# Mutations in a minibinder against a bacterial phasin domain-containing protein

The starting design was an 88-residue minibinder that laid two helices against a helical target, a bacterial phasin domain-containing protein. All structures and outcomes described here came from computational prediction, and none from experiment.

Target sequence: MTDAKKMAKQMIDFYKTTFDNSFSAMMMLQEQMERMSTMFWGQMTNLPDESKKALLEWTKNYKKGCEEFKKMMDDSFKKLETYFAEGEKPEKAKAV

Starting design: DDLSEIVDELKVRRVLFFGFFKKRKDFLAFFLFLIKSSSSSSDSDSSKSTSIESQIFSQIRKLEKIEEYAEETDPVFMEFLEEVLEEE

The binder's first helix ran from target Y83 and L80, past F69 and Y62, to F40 and M44. Its second helix returned along target M36, L29, Y15 and M11. The interface was mostly hydrophobic, with scattered hydrogen bonds and a salt bridge from binder E9 to target K79. All mutations were in the binder, and each mutant was compared with its parent, the best design up to that point.

## 1. I35L and L81F

I35L with L81F left the predicted stability of the complex about the same. Binder residue 35 moved from target F40 to M44. F81 kept target L80 and added M11, I12 and F84, but binder F77 lost target I12 and L80, suggesting that packing was mostly redistributed. The starting design remained the parent.

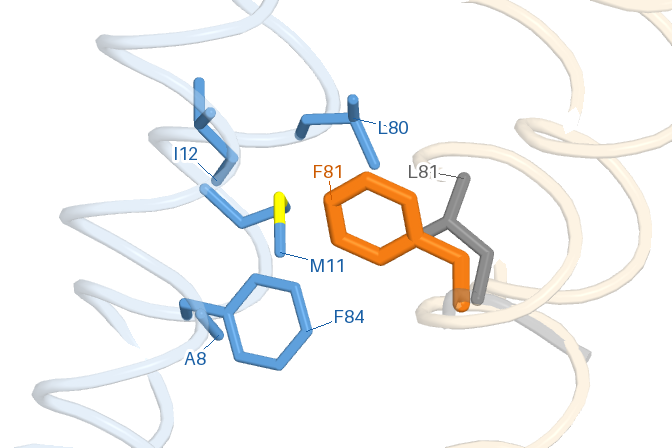
L81F near target M11, I12, L80 and F84, with the old side chain gray, the new one orange and target residues blue. In every panel, a dashed line is a polar contact in that particular model; the description keeps to bonds found in a majority of the models.

## 2. F20L and S49Y

F20L with S49Y was predicted to stabilize the complex, and this mutant became the parent. The smaller L20 gave up target G65 but still fitted against M26, Y62, C66 and F69. Y49 reached target F40 and M44, where serine had made no steady contact. Covering that hydrophobic patch may have helped, although neither mutation was tested alone.

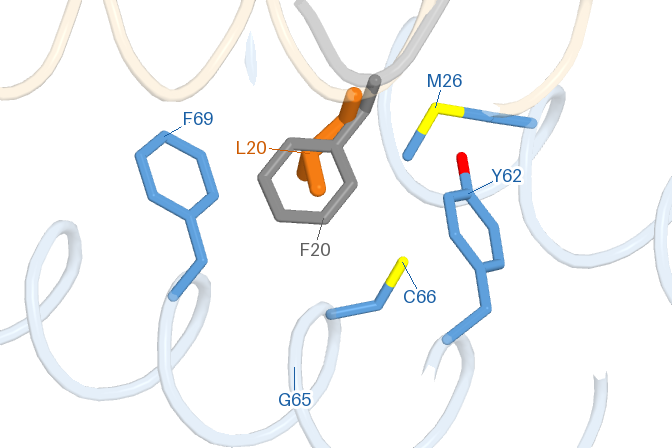
F20L among target M26, Y62, C66 and F69.

## 3. E9N and I66L

Together, E9N and I66L were predicted to destabilize the complex. The shorter, neutral N9 lost the salt bridge to target K79 and the hydrogen bond to S76. L66 kept target A25 but exchanged S22 and L29 for M26, perhaps because leucine branches farther from the backbone than isoleucine. The effects could not be separated, and both mutations were dropped.

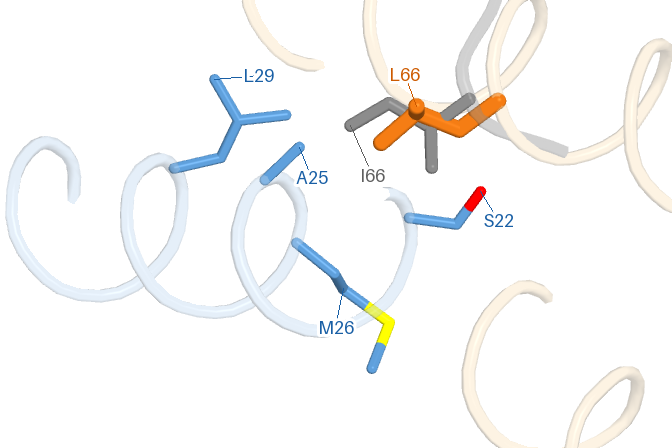
I66L beside target S22, A25, M26 and L29.

## 4. L10F, R24Q and I66V

The combination of L10F, R24Q and I66V was predicted to stabilize the complex and was carried forward. The ring of F10 added target Y15, M73 and F77 to leucine's contacts with S76 and L80. Where R24 had hydrogen-bonded to target Q30, Q24 bonded to Y62 and the backbone of M26 and Q30. V66 retained target S22 and A25 while releasing L29.

The unchanged binder F17 also gained target S22, F23 and M26. Fuller packing and better-placed hydrogen bonds were both plausible causes, and no single mutation could be credited.

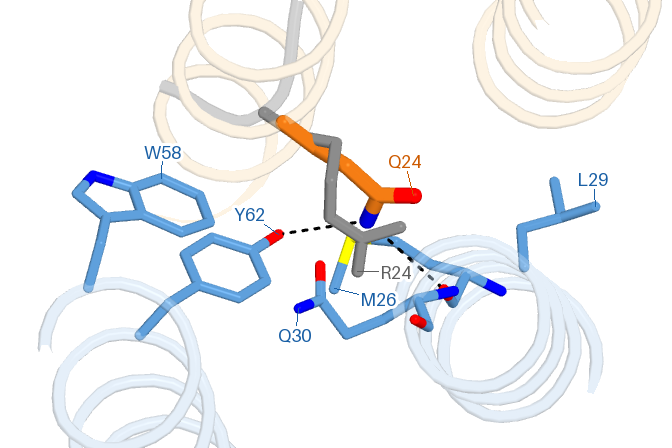
R24Q with target M26, Q30 and Y62.

## 5. F17I, I35P and S38H

The mutant carrying F17I, I35P and S38H was predicted to destabilize the complex severely and was discarded. I17 held target F19 and F69 but no longer reached S22, F23 or M26. P35 lost target F40, and H38 found no lasting partner. Besides the lost packing, proline may have disturbed the first helix, since it cannot donate a backbone hydrogen bond.

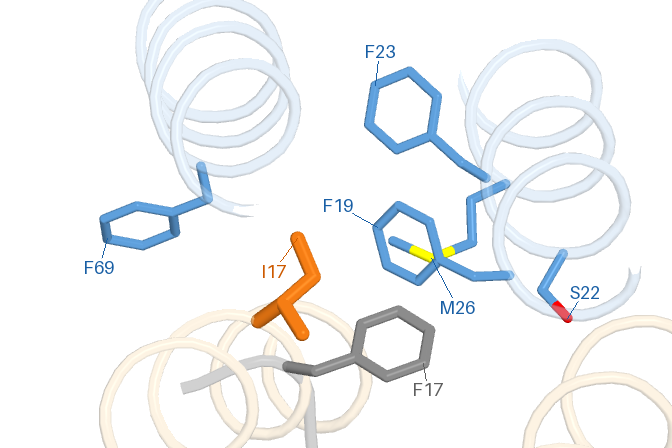
F17I among target F19, S22, F23, M26 and F69.

## 6. K23F and Q55R

K23F and Q55R made little difference to predicted stability, so the parent stood. F23 lay against target Y62 as lysine had, and R55 took over glutamine's contact with target M36. Both positions appeared to accept quite different chemistry.

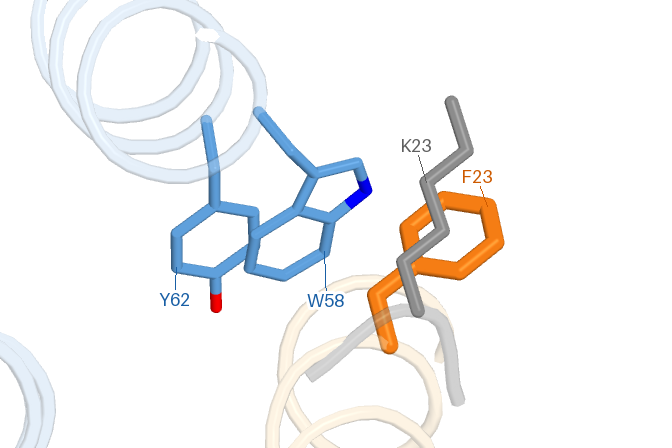
K23F beside target W58 and Y62.

## 7. R13H and F80G

R13H with F80G was predicted neither to stabilize nor to destabilize the complex, and was not kept. H13 preserved arginine's hydrogen bonds to target S76 and the M72 backbone, and added packing against F69. G80 lost target A8 and M11. Either those contacts mattered little or the two mutations offset each other.

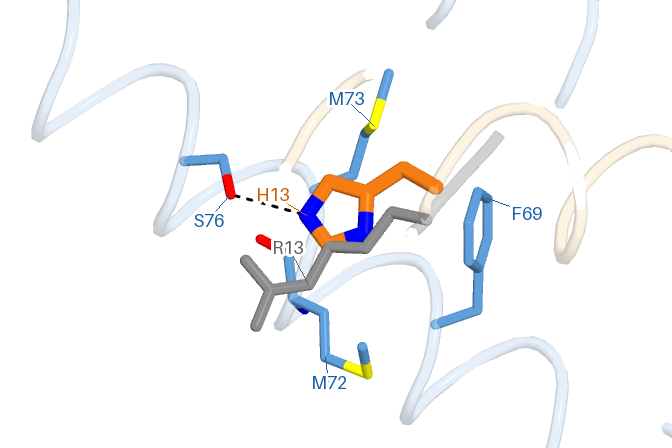
R13H with target F69, M72, M73 and S76.

## 8. K62E and T73D

With K62E and T73D, predicted stability was essentially unchanged. Binder residue 62 rested on target L29 with either charge, probably through the carbon portion of its side chain. D73 stayed against target T18, hydrogen-bonded to it and also touched Y15. The cost of removing water from a carboxylate may have cancelled these gains. The parent was retained.

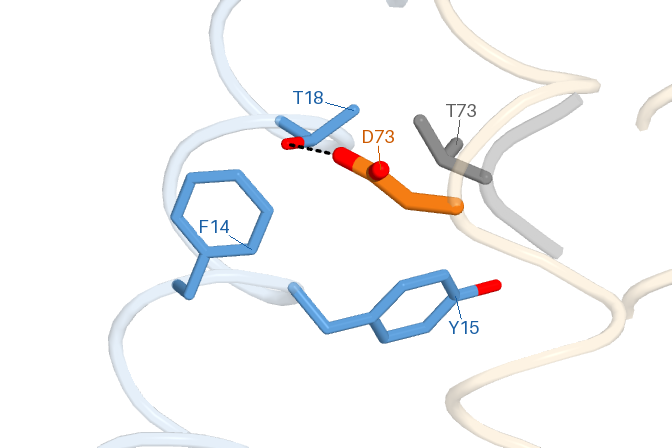
T73D near target F14, Y15 and T18.

## 9. E9L, F10W and R13E

E9L, F10W and R13E together were predicted to be roughly neutral and were not adopted. L9 lost the salt bridge to target K79 and the hydrogen bond to S76, suggesting that these were dispensable. W10 met the same target residues as phenylalanine despite its larger ring. E13 lost the bond to the target M72 backbone but still lay along M72 and M73 and bonded to S76.

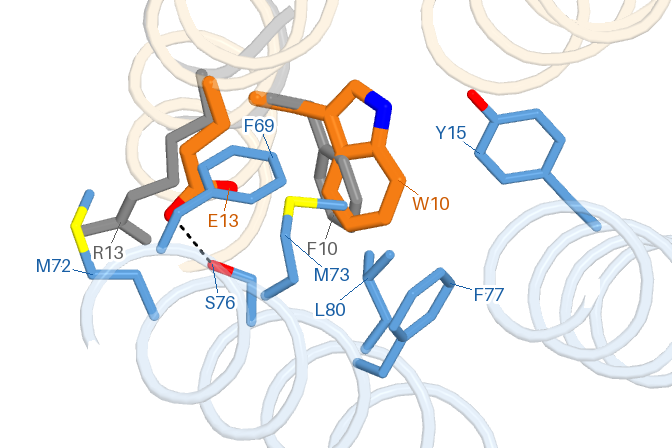
F10W and R13E with target Y15, M72, M73, S76, F77 and L80.

## 10. Q24V and F31L

Q24V with F31L was predicted to destabilize the complex greatly. V24 touched target Y62, but its nonpolar side chain could not replace glutamine's hydrogen bonds to M26, Q30 and Y62. L31 left target S37 and F40 for M33. Loss of either the polar network or the aromatic packing could have been responsible, and both mutations were rejected.

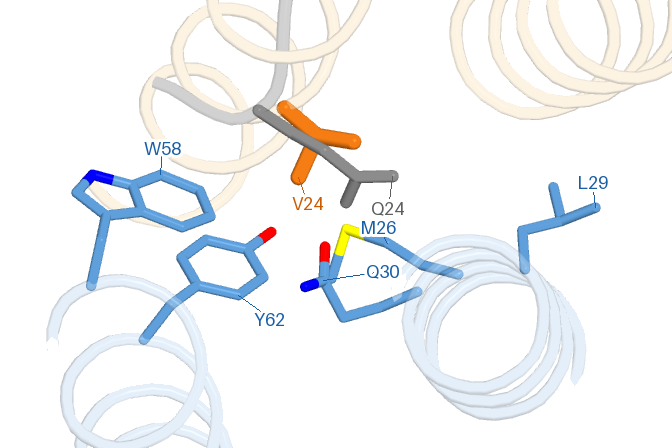
Q24V near target M26, Q30 and Y62.

## 11. I6V and F17M

A less stable complex was predicted for I6V with F17M, and the parent stayed. V6 kept isoleucine's contacts with target K79 and L80. M17 lost target S22, F23 and M26, just as I17 had. The repeated pattern suggested that this site needed the breadth of an aromatic ring, although a cost from the smaller valine could not be excluded.

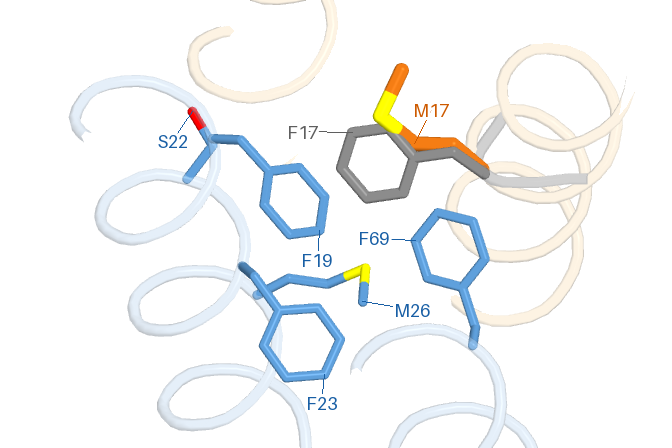
F17M among target F19, S22, F23, M26 and F69.

## 12. K23W and I35W

Introducing K23W and I35W was predicted to destabilize the complex. W23 touched target W58 as well as Y62. W35 shifted from target F40 to Q43 and M44, and binder Y49 also lost target F40. Poorer coverage of that phenylalanine may have outweighed the new contacts, though L35 had left it without evident cost in the first mutant. Neither tryptophan was kept.

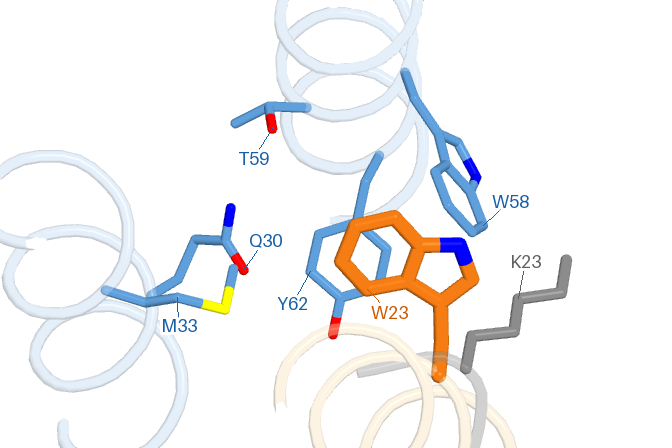
K23W beside target W58, T59 and Y62.

## 13. I6L and S38A

The I6L and S38A mutant roughly matched the parent in predicted stability and did not replace it. L6 sat against target K79 and L80, as isoleucine and valine had. A38 met target M44, whereas serine had only grazed the surface nearby, but this addition was apparently too small to matter.

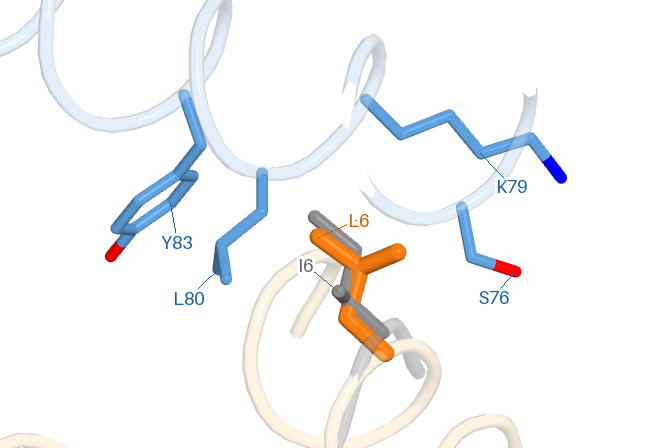
I6L with target S76, K79, L80 and Y83.

## 14. L28H and L81I

No appreciable change in stability was predicted for L28H with L81I. H28 kept leucine's contact with target M33, and I81 traded target L80 for F84. Binder F31 and I56 gained target M33 while binder Q59 lost target L29, shifts that may have balanced out. The parent was unchanged.

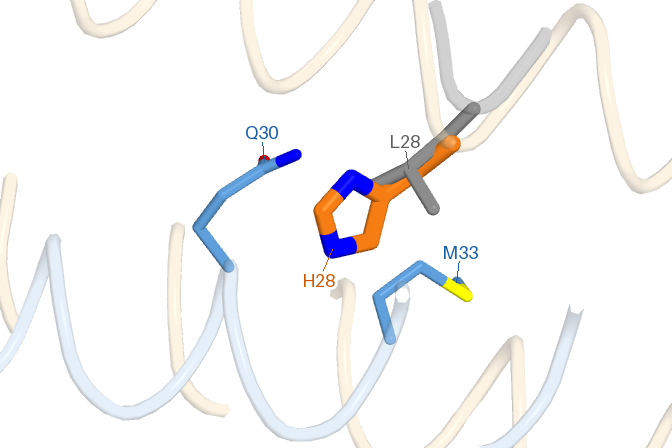
L28H beside target Q30 and M33.

## 15. E9V and F17Y

E9V with F17Y was predicted to leave the complex about as stable as before, and was set aside. Y17 maintained packing against target F19, F23, M26 and F69 and hydrogen-bonded to S22 and the F23 backbone, consistent with a preference for aromatic rings here. V9 gave up the salt bridge to target K79, again with no obvious penalty.

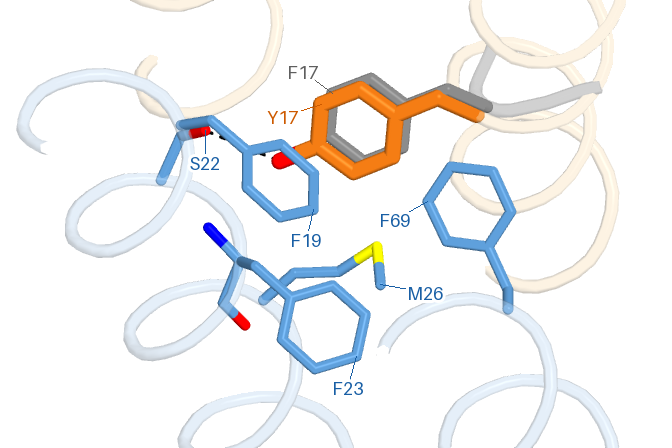
F17Y among target F19, S22, F23, M26 and F69.

## 16. R13V and S38Y

Predicted stability hardly moved with R13V and S38Y, and neither was retained. V13 lost arginine's hydrogen bonds and its contact with target M72, resting on F69 and M73. Y38 reached target M44 and L47. The hydrogen bonds thus seemed either minor or replaceable by hydrophobic contact.

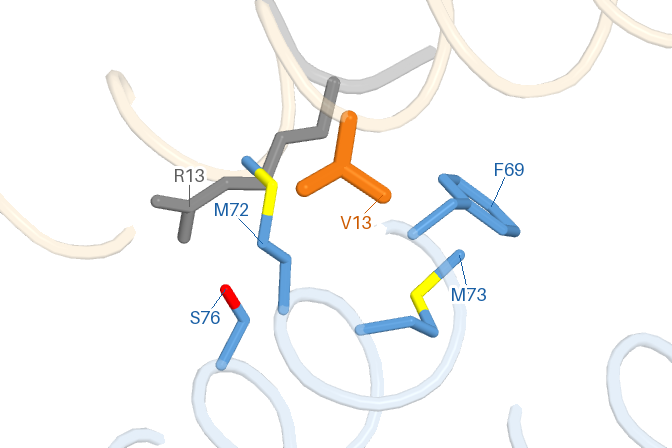
R13V near target F69, M72, M73 and S76.

## 17. Q24E and V66F

Q24E with V66F was predicted to destabilize the complex strongly and was discarded. E24 touched target Y62 but lost glutamine's hydrogen bonds. Although similar in shape, charged glutamate lacks the amide that can donate to backbone carbonyls. The bulky F66 kept target A25 but swapped S22 for L29, while binder F17 lost target S22 and F23. Crowding may therefore have contributed as well.

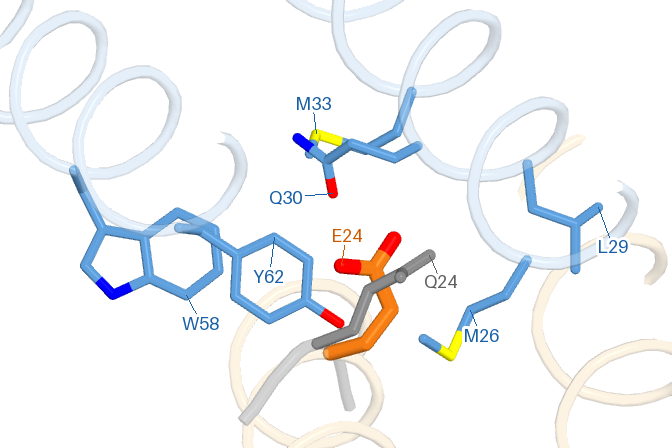
Q24E with target M26, Q30, W58 and Y62.

## 18. R13Q and K23Y

R13Q and K23Y had no clear effect on predicted stability, leaving the parent in place. Q13 reproduced arginine's hydrogen bonds to target M72 and S76 and added F69, suggesting that a positive charge was unnecessary. Y23 spanned target W58 and Y62 without apparent benefit.

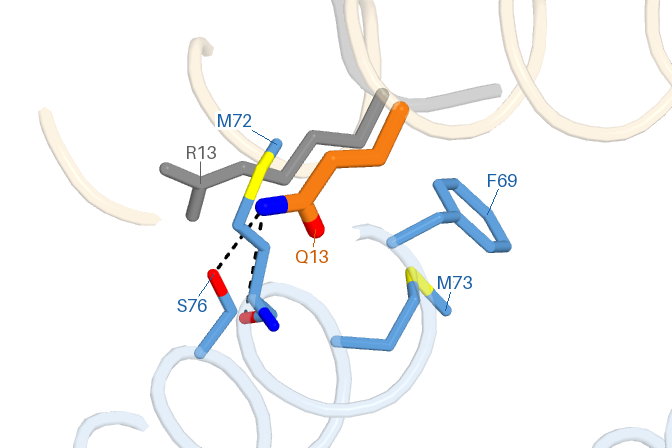
R13Q beside target F69, M72, M73 and S76.

## 19. L16Q and D74A

L16Q with D74A was predicted to stabilize the complex, and both were kept. Q16 lay against target F69 as leucine had. A74 replaced a hydrogen bond to target Y15 with nonpolar contact, and binder F77 regained target M11. Removing a charge beside this hydrophobic patch may have helped, as may alanine's preference for helices, but the contacts did not establish which mutation mattered.

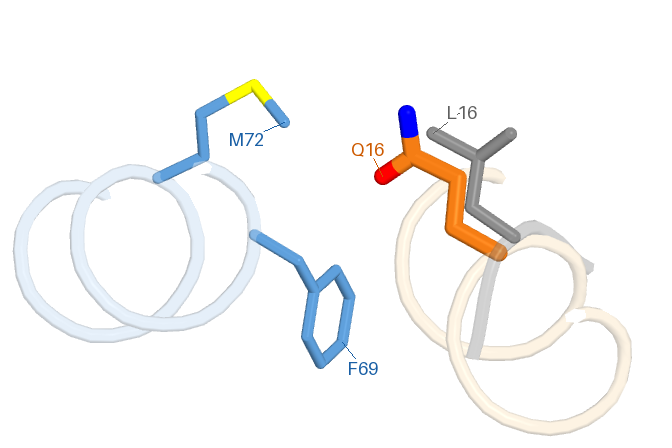
L16Q beside target F69 and M72.

## Final design and what the target favors

The best design carried L10F, L16Q, F20L, R24Q, S49Y, I66V and D74A. It was predicted to form a far more stable complex than the starting design, and its interface was modelled with confidence.

Final design: DDLSEIVDEFKVRRVQFFGLFKKQKDFLAFFLFLIKSSSSSSDSDSSKYTSIESQIFSQIRKLEKVEEYAEETAPVFMEFLEEVLEEE

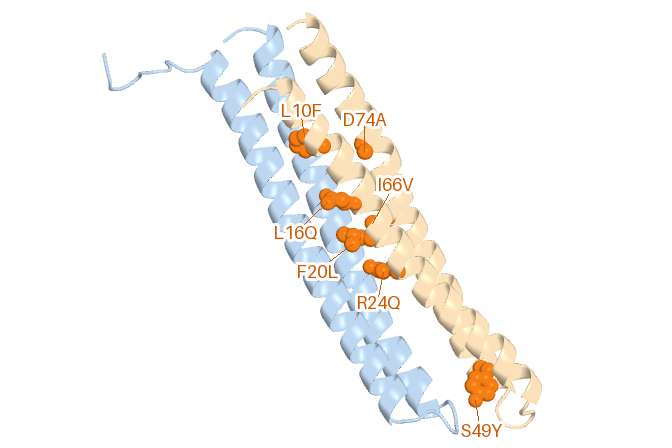
The final complex, with the target pale blue, the binder pale orange and side chains that differ from the start as orange spheres.

The predictions favored a long hydrophobic binder face with a neutral polar anchor, although mutations always came in groups, so individual preferences remain inferences. The core positions were 10, with an aromatic ring against target M73, F77 and L80; 17, with phenylalanine or tyrosine spanning target F19, F23, M26 and F69; and 24, with glutamine bonding to target Y62 and the M26 backbone. Around them, the favored binder had L20, F31 and I35 on the first helix and the small V66 and A74 on the second. Binder Y49 had no steady contact in the final model, leaving its role uncertain.

Binder positions 13 and 23 tolerated varied side chains, and the salt bridge from position 9 appeared optional. The predictions argued against nonaromatic residues at 17, valine or glutamate at 24, leucine at 31, proline or tryptophan at 35, and leucine or phenylalanine at 66, both of which lost touch with target S22.